Interviewer: The target is a DUF3006 domain-containing protein from Bacillaceae.

Target sequence: MVDFGNYCSVLFFFENGEGERIVMNYERPQSEDDHTLTEEAKFNAKDMLKRKLNGAEELVGIAIARSEIQRKDIMNKAKKGFK

Starting nanobody: QVQLVESGGGLVQAGGSLRLSCAASGRTISDYQVGWFRQAPGKERDIVAAIGWSGDTTYYADSVKGRFTISRDNAKNTVYLQMNSLKPEDTAVYYCNARLFVPKEGRIYNSWGQGTQVTVSS

The predicted pose of the binder on its target:
Amino acid sequence: MVDFGNYCSVLFFFENGEGERIVMNYERPQSEDDHTLTEEAKFNAKDMLKRKLNGAEELVGIAIARSEIQRKDIMNKAKKGFK
Amino acid sequence: QVQLVESGGGLVQAGGSLRLSCAASGRTISDYQVGWFRQAPGKERDIVAAIGWSGDTTYYADSVKGRFTISRDNAKNTVYLQMNSLKPEDTAVYYCNARLFVPKEGRIYNSWGQGTQVTVSS
């Protein structure tokens, strides 16, 4: 469970070569600076794709959750086909 | 299980330079993405720079671009932050952060050092 008082959650959605969804959850210190969060997320996604973690070949989406309600909503939408 | 110890902080005049080191033990740093965060009094801790596990990918916050350089030396199990052209605004506690990607769990685990104080006087 993410401590949303001190952290936010950046969720990365990847697909492998068979179209299977791969989700990575990154907890990082809370920030109200969307520009910094977005630029850091782009760096993280690039690094993850270079590693091909769990067979990931394509970034499908990035989402930022600043509360448990937001995180659950994002995960529910991802079950129905994220884009 | 990785332990991180920062060093190299101190008091420096504006315009000066410092090199921070983040020495890792317990595990090899080569499997980790490493970042530097900083926290000034009354502010939230936020990212300064990060380097990917391969070393090819780097990130710098806008406020430090062109002045700070992150690097890694996997043979020494250490990551560095070279800080040039220091300003009073850079005064903060600097924290080393190692991130282990665990794909089977879909999680990225953070390990933190205890921090090193950097004070830049005018």
């Amino acid at each position: 469970m993410v401590d949303f008082g001190n952290y936010c959650s950046v969720l990365f959605f990847f697909e492998n070569g068979e179209g299977e969804r791969i989700v990575m959850n990154y907890e990082r210190p809370q920030s109200e600076d969307d520009h910094t969060l977005t630029e850091e997320a782009k760096f993280n996604a690039k690094d993850m794709l270079k590693r091909k973690l769990n067979g990931a070949e394509e970034l499908v989406g990035i989402a930022i959750a600043r509360s448990e309600i937001q995180r659950k909503d994002i995960m529910n939408k991802a079950k129905k086909g994220f884009k | 299980q990785v332990q991180l110890v920062e060093s190299g902080g101190g008091l420096v005049q504006a315009g000066g330079s410092l090199r921070l080191s983040c020495a890792a033990s317990g595990r090899t740093i080569s499997d980790y993405q490493v970042g530097w965060f900083r926290q000034a009094p009354g502010k939230e801790r936020d990212i300064v720079a990060a380097i990917g596990w391969s070393g090819d990918t780097t990130y710098y916050a806008d406020s430090v671009k062109g002045r700070f350089t992150i690097s890694r030396d996997n043979a020494k199990n250490t990551v560095y932050l070279q800080m040039n052209s220091l300003k009073p605004e850079d005064t903060a506690v600097y924290y080393c952060n190692a991130r282990l990607f665990v794909p089977k769990e879909g999680r990225i685990y953070n390990s933190w050092g205890q921090g090193t104080q950097v004070t830049v006087s005018s």

Designer: However plausible they look, the structures and binding effects here are all computed, not measured.

Interviewer: Numbering each chain sequentially, what do D56R and T58Q in the binder's CDR2 do?

Designer: The design ranks far lower than the start, which remains the running best. Binder Asp56 originally grazes target Lys50, and Thr58 grazes target Phe43. The mutant cannot be placed reliably, so its contacts are unknown. An arginine near that lysine could be repelled, though the two mutations are not separated.

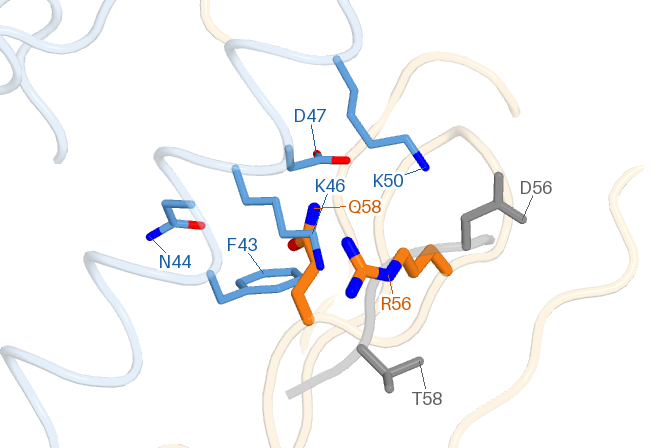
D56R and T58Q laid onto the earlier pose near target Phe43 and Lys50, with old side chains gray, new ones orange and target residues blue. The close-ups each come from a single predicted structure, whose polar contacts are dashed; a bond that most other predictions lack is treated as absent in the text.

Interviewer: What about Q33S in CDR1 with W53Y in CDR2?

Designer: The pair is predicted to be beneficial and becomes the running best. Binder Gln33 rests on target Phe43 and hydrogen-bonds to Asn44 and Asp47, whereas the shorter serine hardly reaches that helix. Binder Tyr53 lies against target Arg51, as the tryptophan does, and adds a backbone hydrogen bond to Asp47. Smaller side chains may let the loops settle better against the helix.

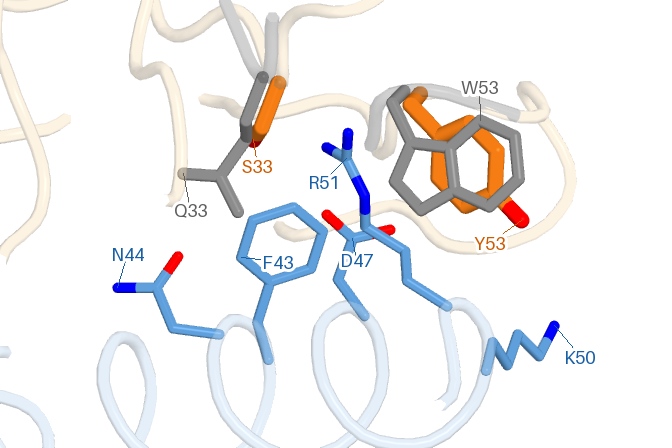
Q33S and W53Y with target Phe43, Asn44, Asp47 and Arg51.

Interviewer: How do Y59I in CDR2 and I108M in CDR3 fare?

Designer: They are predicted to be neutral, so neither is kept. Binder Ile59 retains the tyrosine's contacts with target Glu39 and Phe43 but loses Glu40. Binder Met108 preserves the backbone bond to target Asn25 and the packing against Tyr26, trading Met48 for Asn44. Both sites seem to accept another largely nonpolar side chain.

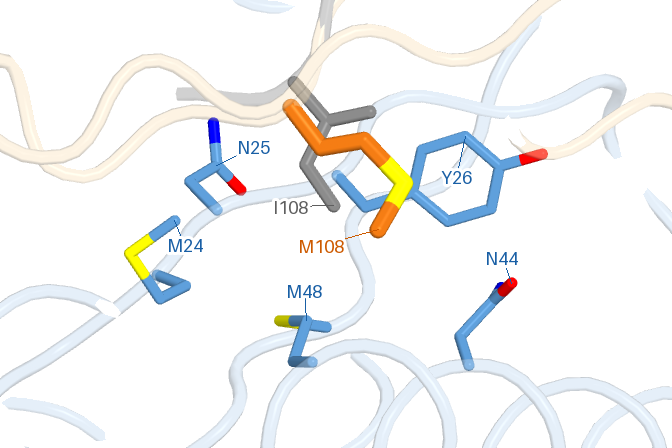
I108M with target Asn25, Tyr26, Asn44 and Met48.

Interviewer: And S33E in CDR1 together with I108A in CDR3?

Designer: The modelled interaction gets much weaker, and the running best stands. No dependable arrangement of the complex emerges. Binder Ser33 sits near target Asp47, where glutamate could bring like charges together, and alanine may be too short to replace Ile108 against target Tyr26 and Met48. Either could account for the drop.

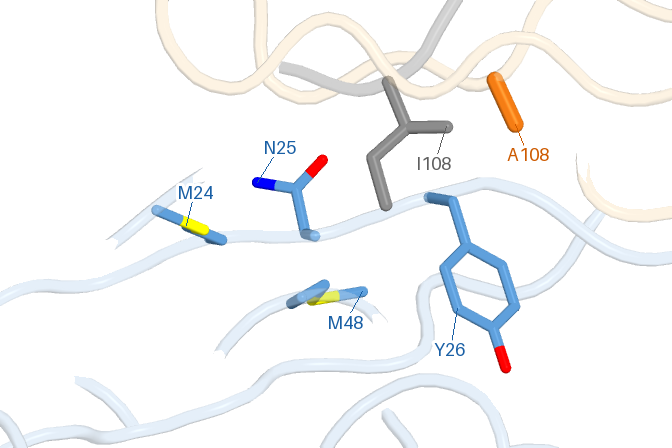
I108A with target Met24, Asn25, Tyr26 and Met48.

Interviewer: What happens with G106A and I108L, both in CDR3?

Designer: The design ranks about level with the running best and is set aside. Both positions keep their backbone hydrogen bonds to target Asn25, and binder Leu108 still meets target Tyr26, though no longer Met48. Nearby, binder Phe101 exchanges target Met48 for Met24 and Asn54, while binder Pro103 leaves target Leu53 and Asn54. The loop appears to rearrange without net gain.

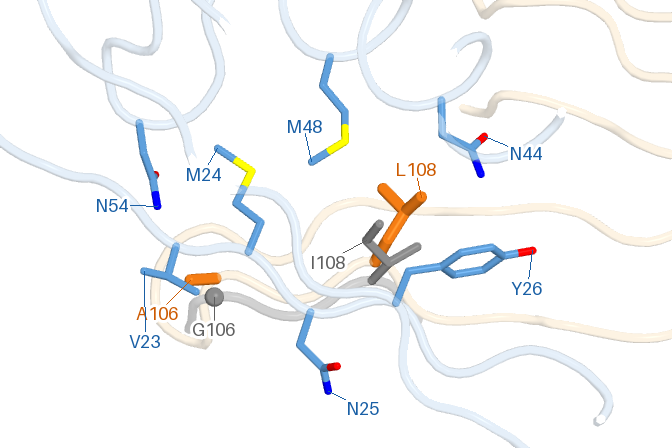
G106A and I108L with target Met24, Asn25, Tyr26 and Met48.

Interviewer: What comes of Y53Q and Y59A in CDR2?

Designer: This design is predicted to bind far worse and is dropped. In the running best, binder Tyr53 leans on target Arg51, and binder Tyr59 covers target Glu39, Glu40 and Phe43. The mutant has no trustworthy placement to compare. Removing both rings may cost too much packing along the helix, but their shares are unknown.

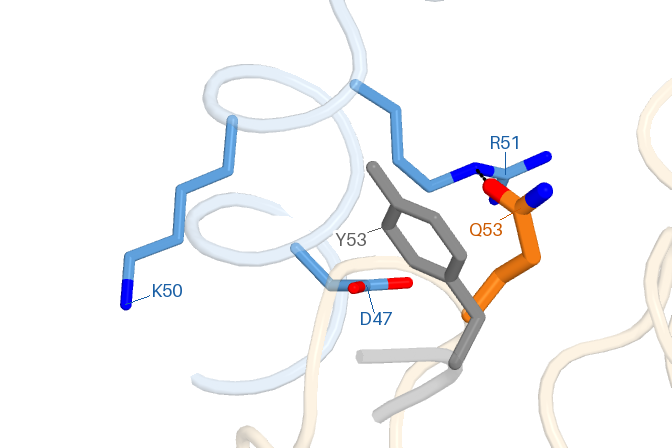
Y53Q with target Asp47, Lys50 and Arg51.

Interviewer: How about T58I in CDR2 and R99S in CDR3?

Designer: They are predicted to be deleterious and are not carried forward. Binder position 58 only brushes target Phe43 either way. Binder Arg99, however, forms a salt bridge with target Glu40 and hydrogen bonds to Tyr26 and Asn44, and serine makes none of these. That loss is the likelier cause, despite a new hydrogen bond from binder Ser33 to target Asp47.

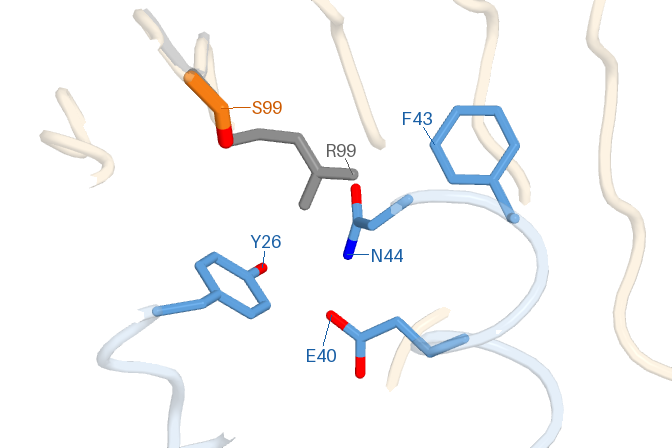
R99S with target Tyr26, Glu40 and Asn44.

Interviewer: What do P103L and I108V do in CDR3?

Designer: The modelled interaction gets stronger, making this the running best. Binder Pro103 touches target Leu53 and Asn54, whereas leucine reaches a nonpolar cluster of Phe14, Met24 and Leu53. Binder Val108 keeps target Tyr26 but gives up Met48, and the backbone bonds from binder positions 106 and 108 to target Asn25 disappear. Elsewhere, binder Phe101 trades target Leu53 for Met24, and binder Tyr53 gains packing and a hydrogen bond with target Lys50. Better burial of nonpolar surface plausibly outweighs the lost bonds, though the credit belongs to the pair.

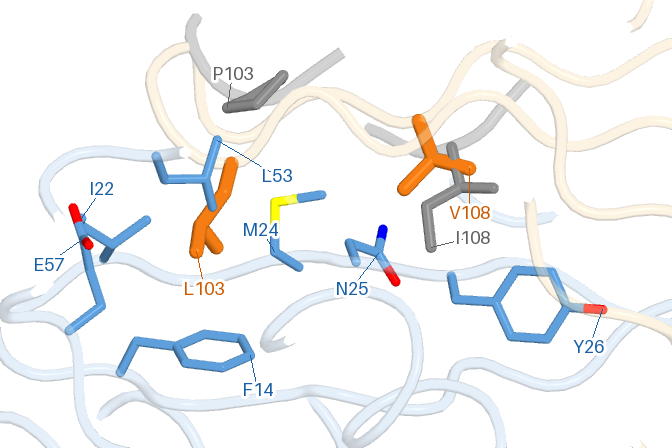
P103L and I108V with target Phe14, Met24, Asn25, Tyr26 and Leu53.

Interviewer: And R99V with F101V, in the same loop?

Designer: That design ranks far lower, so the running best is unchanged. The mutant's position on the target is uncertain. Valine cannot reproduce binder Arg99's polar bonds to target Tyr26, Glu40 and Asn44, and it offers less surface than binder Phe101 spreads over target Met24, Tyr26, Asn44 and Met48. Both losses may contribute.

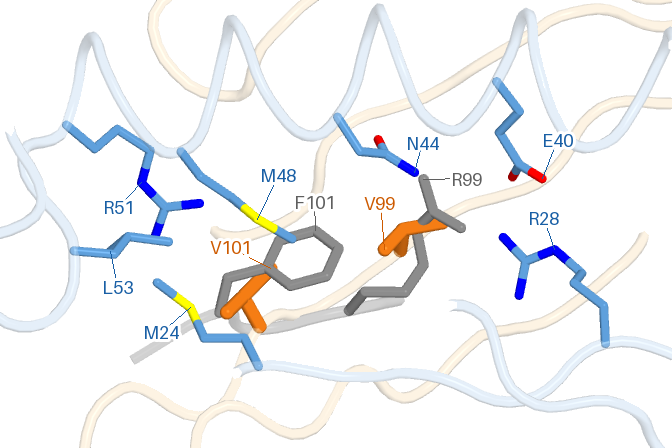
R99V and F101V with target Met24, Glu40, Asn44 and Met48.

Interviewer: Where do S54D and Y59S in CDR2 leave things?

Designer: Predicted binding is about the same, and neither is adopted. Binder Ser59 keeps target Phe43 but loses Glu39. Binder Asp54 turns a glancing contact with target Lys50 into a salt bridge, and binder Thr57 gains a hydrogen bond to that lysine, but binder Asp56 loses its own bridge to it. The lysine seems mostly to change partners.

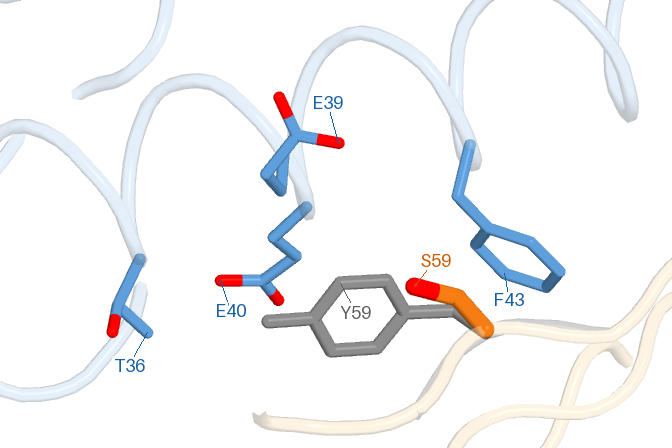
Y59S with target Glu39, Glu40 and Phe43.

Interviewer: What is the effect of D56K and T58S, also in CDR2?

Designer: They are predicted to be strongly deleterious and are discarded. No reliable complex results. Binder Thr58 only skims target Phe43, but binder Asp56 pairs with target Lys50 in the running best. Both designs with a positive residue at 56 fall sharply, which suggests charge repulsion, although each also alters position 58.

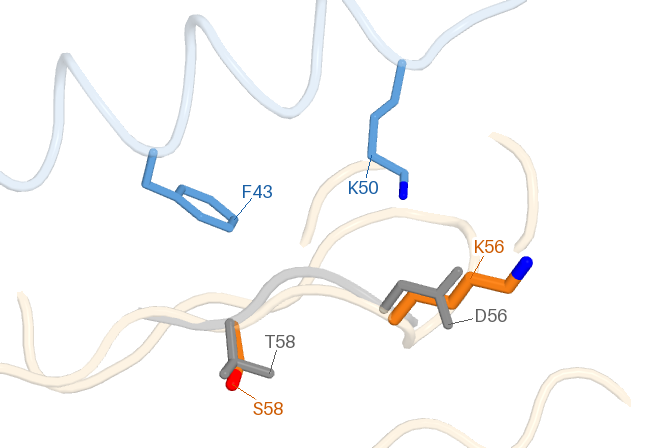
D56K and T58S laid onto the earlier pose, with target Phe43 and Lys50.

Interviewer: What about I51V and Y53V in that loop?

Designer: The ranking hardly moves, and the running best stays. Binder position 51 remains at the edge of target Phe43. Binder Val53 loses the tyrosine's contacts with target Lys50, yet keeps the packing against Arg51 and the backbone bond to Asp47. An aromatic ring therefore looks dispensable here, at least alongside I51V.

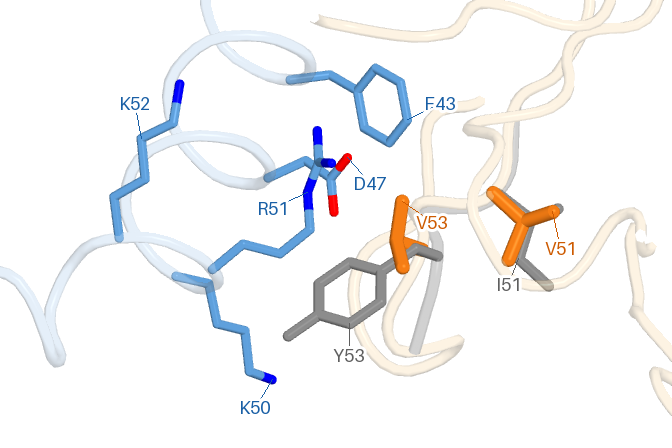
I51V and Y53V with target Phe43, Asp47, Lys50 and Arg51.

Interviewer: S33Q in CDR1 and Y53W in CDR2 restore the starting residues. How does that compare?

Designer: It is predicted to bind worse, so Ser33 and Tyr53 stay. Binder Gln33 regains hydrogen bonds to target Asn44 and Asp47. Binder Trp53 holds target Asp47 and Arg51 but loses Lys50. Valine loses that lysine too without an evident penalty, so the bulk of tryptophan or glutamine may matter more. Added hydrogen bonds do not guarantee a higher rank.

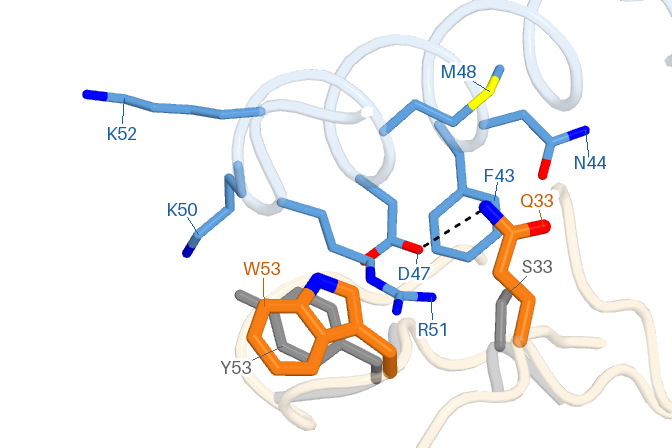
S33Q and Y53W with target Asn44, Asp47, Lys50 and Arg51.

Interviewer: How do Y32F in CDR1 and L103I in CDR3 turn out?

Designer: The pair is predicted to be neutral and is not retained. Either ring at binder position 32 scarcely meets target Arg51. Binder Ile103 keeps target Phe14 while exchanging Met24 and Leu53 for Met48 and Glu57. Binder Val108 picks up target Met24, while binder Arg99 loses its packing on target Tyr26 and binder Asn110 its bond to target Glu27. These shifts apparently balance.

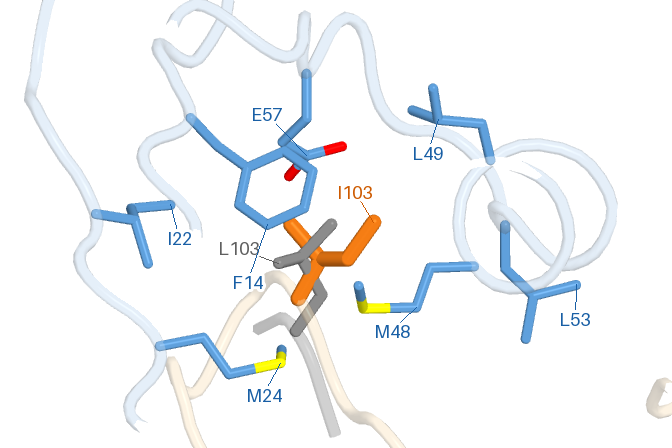
L103I with target Phe14, Met24, Met48, Leu53 and Glu57.

Interviewer: And R107L with V108E in CDR3?

Designer: The modelled interaction gets weaker, and both are left behind. Binder Arg107 has a marginal contact with target Met24, and leucine makes no lasting one. Binder Glu108 lies against target Tyr26 just as valine does, so the contacts explain little. Placing a charge beside a largely nonpolar surface is one possible cost.

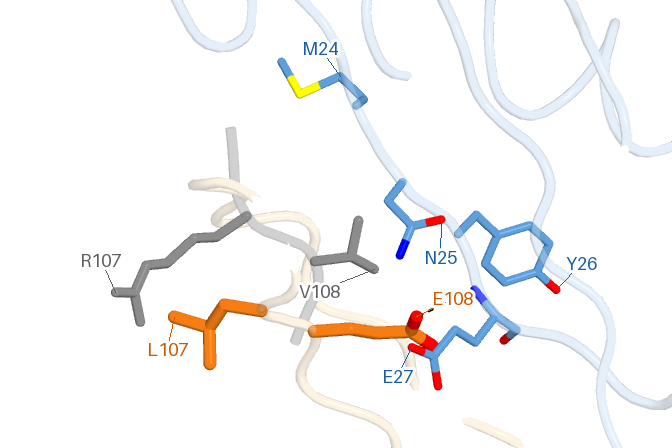
R107L and V108E with target Met24, Asn25, Tyr26 and Glu27.

Interviewer: What do Y53F in CDR2 and R99Q in CDR3 give?

Designer: A design that ranks far lower and does not replace the running best. Binder Phe53 keeps its packing but, lacking the hydroxyl, loses the bond to target Lys50's backbone. Binder Gln99 still engages target Tyr26 but loses Asn44 and the Glu40 salt bridge, and binder Asp62 loses its bond to target His35. Since valine is tolerated at 53, the missing arginine is the stronger suspect, though it is not isolated.

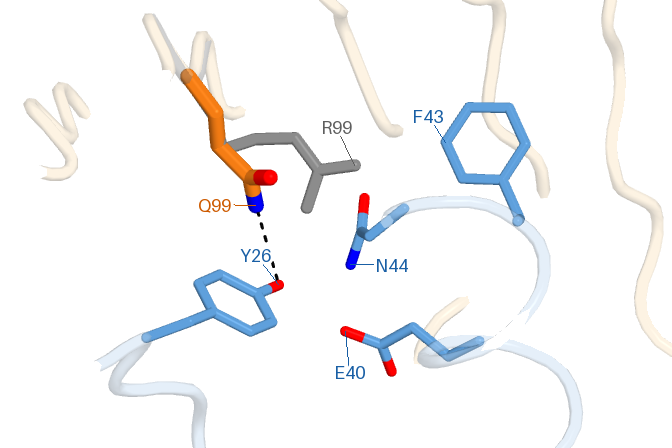
R99Q with target Tyr26, Glu40 and Asn44.

Interviewer: Which design is best overall?

Designer: The one carrying Q33S, W53Y, P103L and I108V. It ranks far higher than the start, and its interface is predicted with confidence.

Final sequence: QVQLVESGGGLVQAGGSLRLSCAASGRTISDYSVGWFRQAPGKERDIVAAIGYSGDTTYYADSVKGRFTISRDNAKNTVYLQMNSLKPEDTAVYYCNARLFVLKEGRVYNSWGQGTQVTVSS

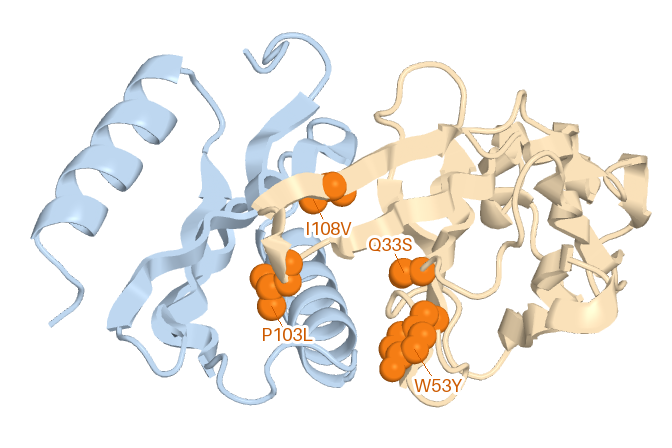
The whole final complex, with the target pale blue, the binder pale orange and the side chains that differ from the start as orange spheres.

Interviewer: So what does this target want from a binder?

Designer: In CDR3, the predictions favor arginine at 99, long and charged enough to link target Tyr26, Glu40 and Asn44. Every design replacing it ranks lower, though always with a second mutation. Around it they favor nonpolar side chains: Phe101 over target Met24 and Met48, leucine or isoleucine at 103 against target Phe14, and valine or a larger nonpolar residue at 108 against target Tyr26.

Along the target's helix, they favor an acidic binder residue near target Lys50, as Asp56 provides, and a small serine at 33 paired with tyrosine at 53, where valine also serves. Binder position 59, against target Phe43, accepts isoleucine or serine in the pairs tried. Framework contacts, such as binder Phe37 and Trp112 on target Pro29 and binder Asp46 with target Arg28, remain untested.

The predictions argue against a positive charge at binder position 56, against shrinking 99 and 101 together, and against combining Gln53 with Ala59. More tentatively, they disfavor glutamate at 33 and either alanine or glutamate at 108.